Designing a minibinder against platelet-activating factor acetylhydrolase IB subunit alpha2

The chosen site on platelet-activating factor acetylhydrolase IB subunit alpha2 posed a problem of mixed chemistry. Much of it was built from loops in which aromatic rings sat beside charged and polar groups, so a binder had to cover greasy surface without stranding those groups away from water. The structures and outcomes described here were all computed from modelled complexes, and none was measured.

Target sequence: MSHGDSNPAAVPHAADDIQGDDRWMSQHNRFVSDCKDKEPDVLFVGDSMVQLLQQYEIWRELFSPLHALNFWIGGDTTGHVLWRLKNGELENIKPKVIVVWVGTNNYGNTAEEVAGGIEAIVRLINTQQPQAKVIVLGLLPRGEKPNPLRQKNAKVNHLLKASLPKLPNVQLLDVDAGFVHSDGTISYHDMFDFLHLTGGAYAKICKPLHELIMQLLEETPEEKRAALA

Starting binder, 91 residues: QEEIANALKKMSDDQLEKLMQKLAEIQENHSGFDPEQIEELMEHLQNGDYDGLFFAFVRMADEYDEEYDEDDEELKELNRMIAKVFNQRYI

The binder initially met the target through helices 3 and 4, the loop between them and its C-terminal tail. Each candidate mutated the best binder so far, called the reference, and was compared with it.

The first candidate carried F54Y in helix 3, where Phe54 lay against the target's Leu52, Phe192 and His196. It scored below the reference and was dropped. The complex could not be modelled reliably, so the cause was uncertain, though a hydroxyl may have been costly to bury among these largely nonpolar neighbors.

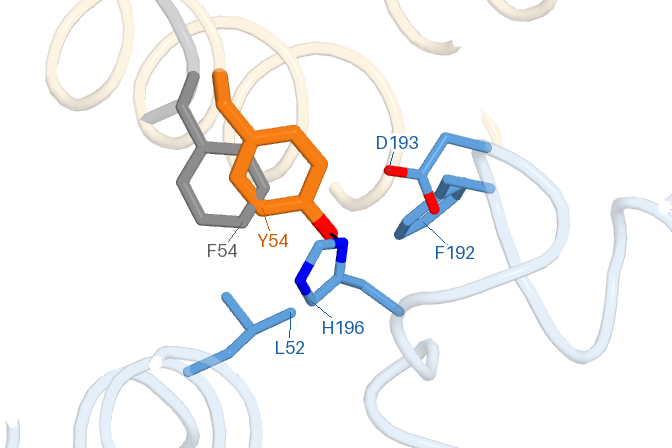
F54Y, with the old side chain in gray, the new one in orange, and target residues Leu52, Phe192, Asp193 and His196 in blue. These views use one predicted model apiece and draw its polar contacts as dashes; the text goes by what most predictions agree on, which may be fewer bonds.

N79H changed a helix 4 asparagine that touched the target's Phe192 and hydrogen-bonded to its backbone. The mutation was computed to be strongly favorable and became the reference. His79 kept both interactions and also reached target Tyr188 and Phe194, suggesting that a flat, polar ring suited this aromatic cluster better than a small amide. The binder also shifted, bringing its Phe55 onto target Leu52 while its tail lost contacts with target Gly75 and Tyr107.

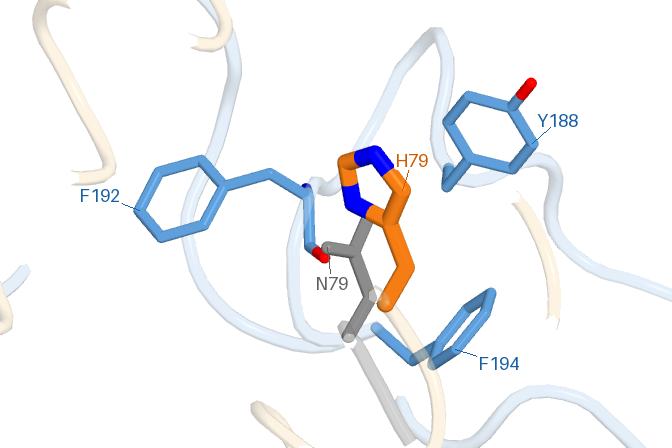
N79H with target residues Tyr188, Phe192 and Phe194.

F57I/H79V/A83H replaced that histidine along with Phe57 in helix 3, which touched target Phe192, and Ala83 in helix 4, which rested on target Asp193. This candidate scored far below the reference and gave no trustworthy binding arrangement. Removing two rings or crowding position 83 could have been responsible, but the effects could not be separated.

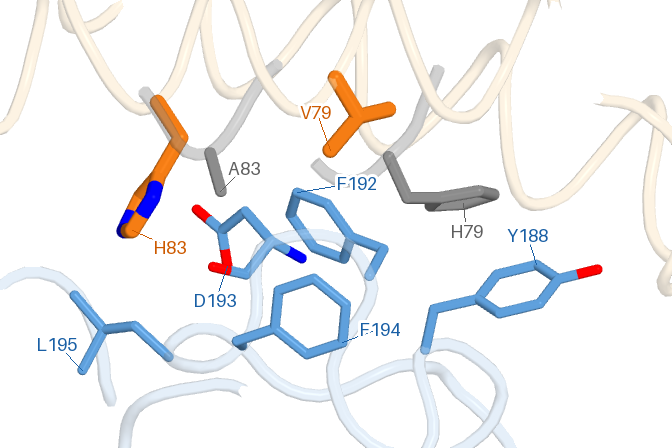
H79V and A83H with target residues Tyr188, Phe192, Asp193, Phe194 and Leu195.

A5G/V58M paired a loop position lacking stable target contact with Val58 in helix 3, which touched the target's Tyr56 and Phe192. The pair scored above the reference, and both mutations were carried forward. Met58 retained those neighbors and added target Leu52 and Gln55, while Gly5 stayed out of steady contact. Elsewhere, binder Glu3 settled against target Arg23, and binder Phe55 left Gln55. The longer, flexible methionine plausibly filled the space better, although glycine may also have helped by loosening the N-terminal loop.

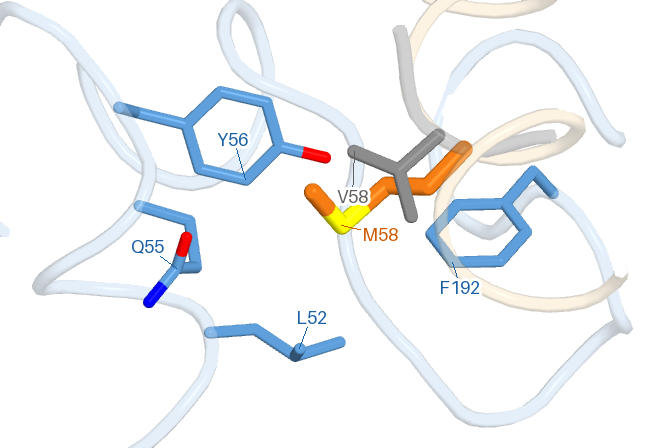
V58M with target residues Leu52, Gln55, Tyr56 and Phe192.

Y64V/D65A/D69P altered the end of helix 3 and the following loop. Tyr64 had leaned on target Tyr188, Asp69 had made a backbone hydrogen bond to it, and Asp65 had no lasting partner. The combination was computed to be favorable and became the reference. Val64 and Pro69 preserved the Tyr188 interactions, while Ala65 touched target His189 and made a backbone hydrogen bond to it. Binder Tyr68 gained a similar bond, and binder Ala61 and Glu70 met target Phe192 and Ser187, respectively, although binder His79 lost its hydrogen bond. A less acidic, stiffer turn may have fitted the target loop more closely, but no single mutation could be credited.

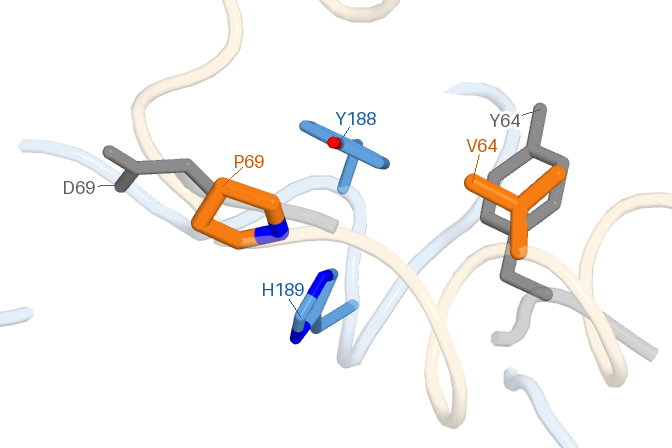
D69P and Y64V with target residues Tyr188 and His189.

E3D/Q88P/R89N involved both ends of the binder. Glu3 had a salt bridge to target Arg23 and a backbone hydrogen bond to target Gln51; Arg89 touched target Tyr107, and Gln88 had no regular contact. The candidate scored level with the reference, which was retained. Asp3 kept only the backbone bond, presumably being too short for the bridge. Asn89 still met Tyr107, Pro88 remained free, and binder Tyr90 gained contact with target Phe194. Either the bridge mattered little or other changes offset its loss.

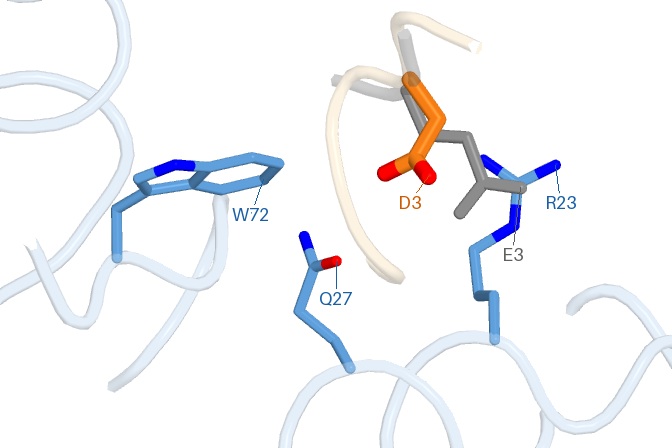
E3D with target residues Arg23, Gln27 and Trp72.

N6I/H30Y changed two loop residues: Asn6, whose backbone hydrogen-bonded to that of target Gly74, and His30, which had no steady partner. The result was essentially neutral, and neither mutation was kept. Ile6 exchanged the bond for contact with target Gly75, perhaps an even trade, while Tyr30 stayed unengaged.

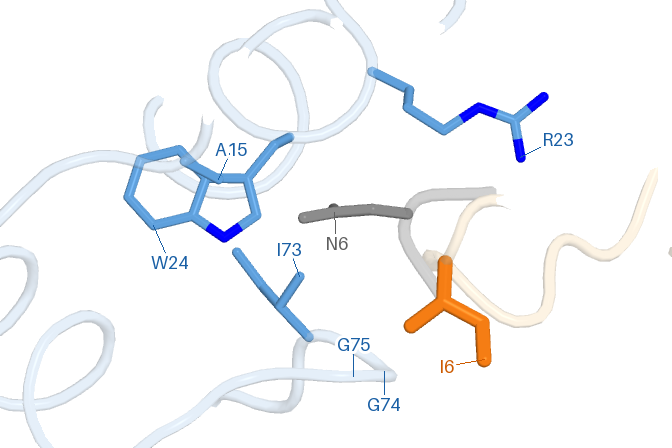
N6I with target residues including Trp24, Gly74 and Gly75.

R89N/Y90V/I91W rewrote the tail. Arg89 had touched target Tyr107, Tyr90 had lain against target Asn147, Pro148 and Leu149, and Ile91 had grazed target Gly143, Glu144 and Lys145. The computed outcome was a tie, leaving the reference in place. Asn89 held Tyr107, Val90 kept only Leu149, and Trp91 remained marginal, while binder Asn87 gained a hydrogen bond to target Asp193. Side-chain size seemed to matter little at this end.

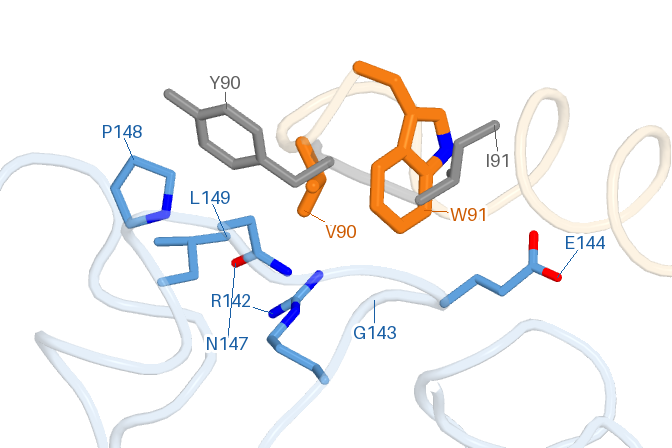
Y90V and I91W with target residues including Gly143, Glu144, Asn147, Pro148 and Leu149.

R89N then appeared alone, at the tail position touching target Tyr107. It scored about the same as the reference and was not adopted. Asparagine maintained the contact, implying that arginine's length and charge were dispensable.

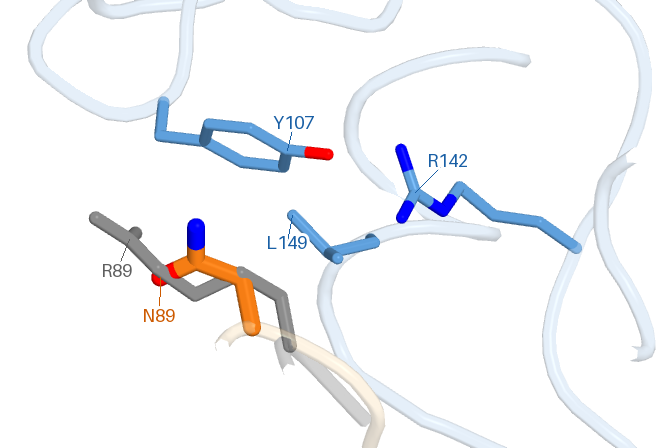
R89N with target residues Tyr107, Arg142 and Leu149.

P69Y replaced the loop proline whose backbone hydrogen-bonded to target Tyr188. The mutation was computed to be unfavorable and was discarded. Tyr69 bonded to target His189 instead, binder Val64 lost Tyr188, and binder Glu70 let go of target Ser187. New contacts from binder Tyr90 to target Glu144 and Phe194 evidently did not compensate. Proline had probably helped hold the turn in a shape that positioned its neighbors.

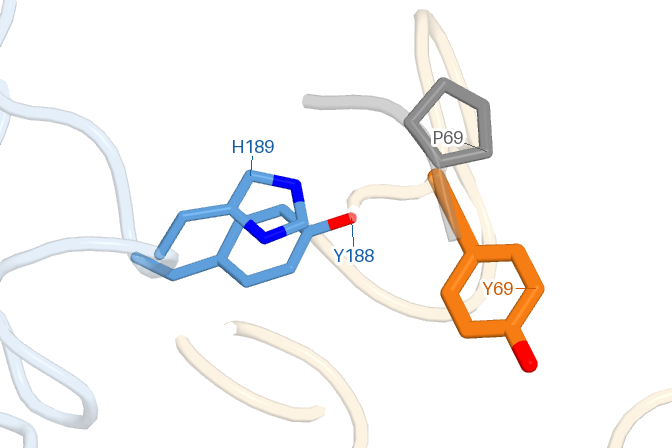
P69Y with target residues Tyr188 and His189.

K76I changed a helix 4 lysine lying against target Tyr188. The candidate scored on a par with the reference, which stood. Ile76 kept the contact, suggesting that a hydrocarbon surface sufficed here. Binder Glu70 and Arg80 also came near like charges, target Asp190 and Lys145 respectively, which might have masked a benefit.

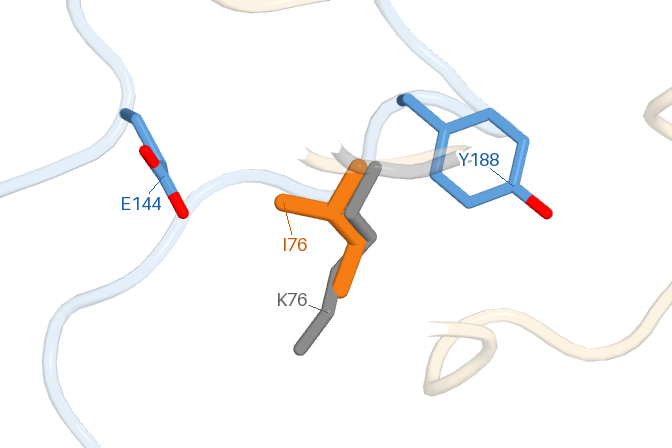
K76I with target residues Glu144 and Tyr188.

Q88P/I91Q returned to the tail, where Gln88 had no persistent contact and Ile91 only brushed the target's Gly143 to Lys145 stretch. It was computed to be neutral and was set aside. Neither new residue engaged the target steadily, consistent with peripheral roles, and binder Glu3 no longer rested against target Arg23.

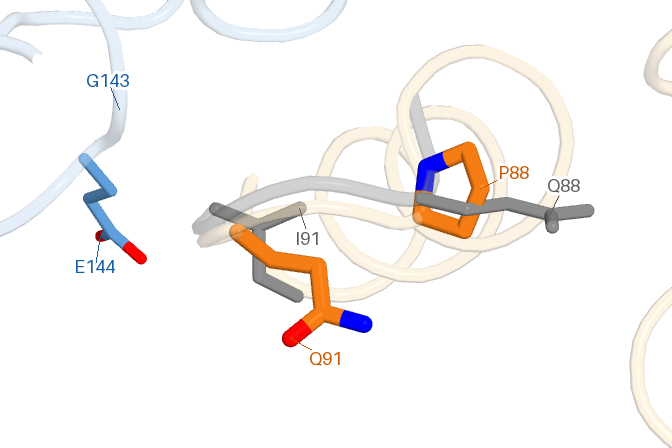
I91Q and Q88P with target residues Gly143 and Glu144.

K18R/F55W combined a helix 1 position without stable target contact and Phe55 in helix 3, which touched target Leu52. The outcome hardly moved, so the reference stayed. Arg18 found no partner, whereas Trp55 spread across target Gln51, Leu52 and Gln55. The wider contact brought no evident gain, possibly because the added surface was polar.

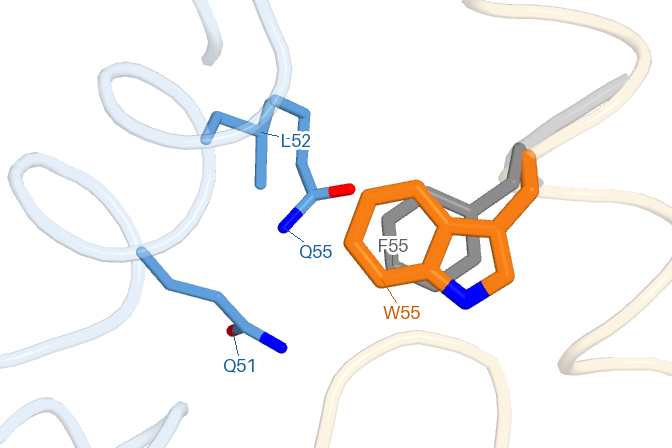
F55W with target residues Gln51, Leu52 and Gln55.

A65I/Y90F/I91V changed the helix 3 alanine beside target His189, the tail tyrosine on target Asn147 to Leu149, and the loosely engaged terminal isoleucine. It scored even with the reference and was not carried forward. Ile65 kept the His189 interactions and added target Tyr188, Phe90 preserved the tyrosine's contacts, and Val91 reached target Phe194. Binder His79 regained its hydrogen bond, but binder Ala61 and Val64 lost their contacts, so gains and losses may have cancelled.

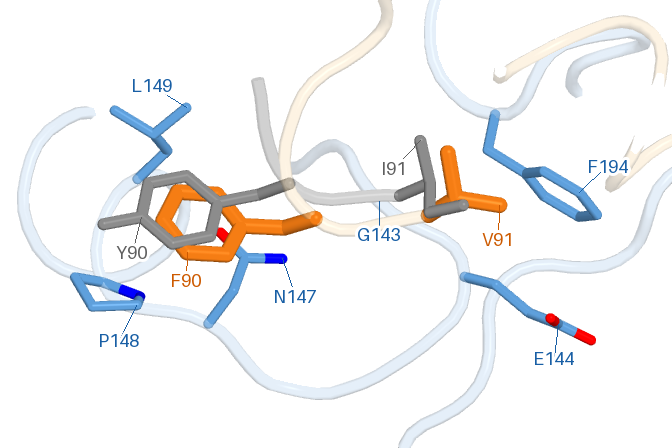
Y90F and I91V with target residues including Asn147, Pro148, Leu149 and Phe194.

I82R replaced a helix 4 isoleucine that only skimmed target Asp193. It was computed to be strongly unfavorable and was rejected. Arg82 reached target Phe192 and the binder moved, its Arg59 and Asp62 gaining contacts around target Gln55, Tyr56 and Thr198. Meanwhile binder Asp51 lost its salt bridge to target Arg23, and binder Glu3 lost contacts with Arg23 and target Gln51. A long, charged side chain beside the aromatic cluster may have upset the seating of the whole binder.

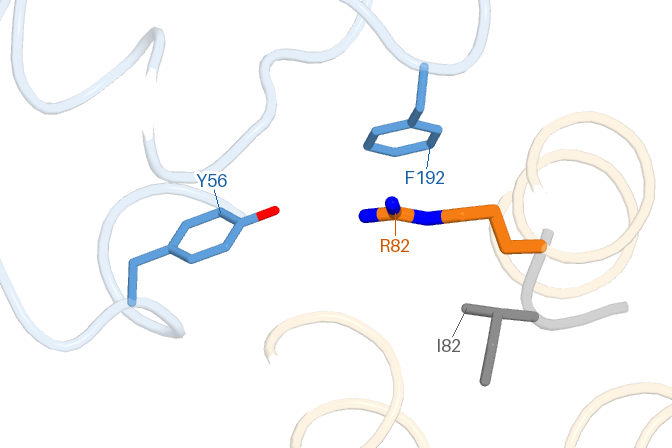
I82R with target residues Tyr56 and Phe192, the old binder superimposed on the new pose.

A83K/R89F changed the helix 4 alanine on target Asp193 and the tail arginine on target Tyr107. The pair scored far below the reference, and no dependable complex emerged. Lysine might have seemed a natural partner for aspartate, but both candidates that enlarged Ala83 fared badly, hinting at limited room. Neither isolated that position, however, and Phe89 could have contributed here.

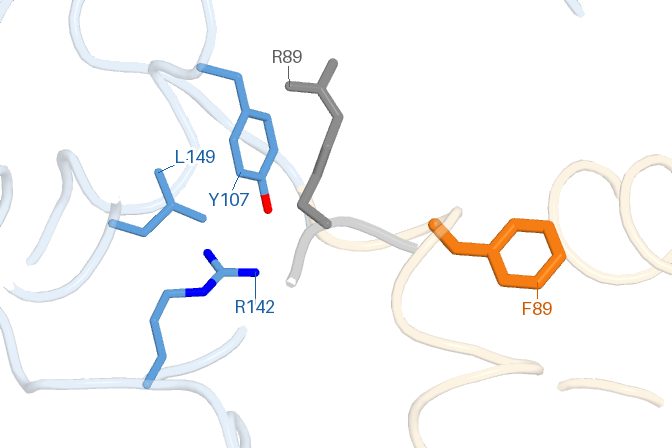
R89F with target residues Tyr107, Arg142 and Leu149, the variant superimposed on the earlier design's pose.

The best design overall carried A5G/V58M/Y64V/D65A/D69P/N79H. It scored far above the starting binder, and its interface was predicted with confidence.

Final sequence: QEEIGNALKKMSDDQLEKLMQKLAEIQENHSGFDPEQIEELMEHLQNGDYDGLFFAFMRMADEVAEEYPEDDEELKELHRMIAKVFNQRYI

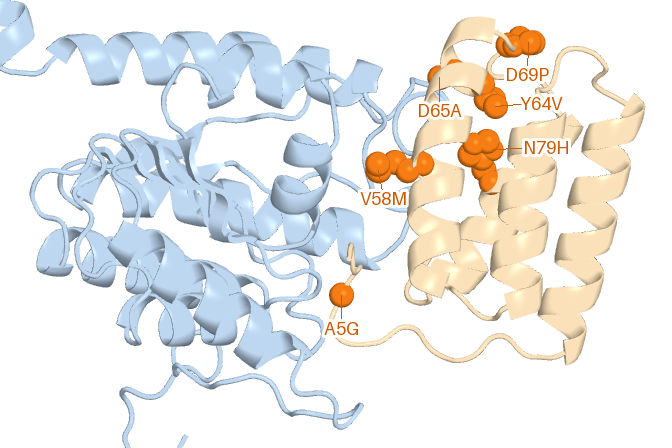
The final complex, with the target in pale blue, the binder in pale orange and side chains that differ from the start as orange spheres.

The predictions favored a binder that wrapped the target loop bearing Tyr188, Phe192 and Phe194 and covered the neighboring target Leu52 and Tyr56. On the binder, the clearest preferences were a histidine ring at 79 and phenylalanine over tyrosine at 54, with Phe57 and Ala61 also surrounding target Phe192. Grouped mutations supported a long, flexible nonpolar residue at 58 and a turn with nonpolar residues at 64 and 65 and proline at 69, presenting its backbone to target Tyr188 and His189. Salt bridges from binder Asp51 to target Arg23 and from binder Arg80 to target Glu144 accompanied this core, though neither was tested directly.

The predictions disfavored tyrosine at 54 or 69, arginine at 82 and, less certainly, bulky replacements for Ala83. The tail, position 55 and position 76 tolerated most of the substitutions tried without improving, so the modelled advantage lay in a close fit around the target's aromatic loop more than in extra contacts at the edges.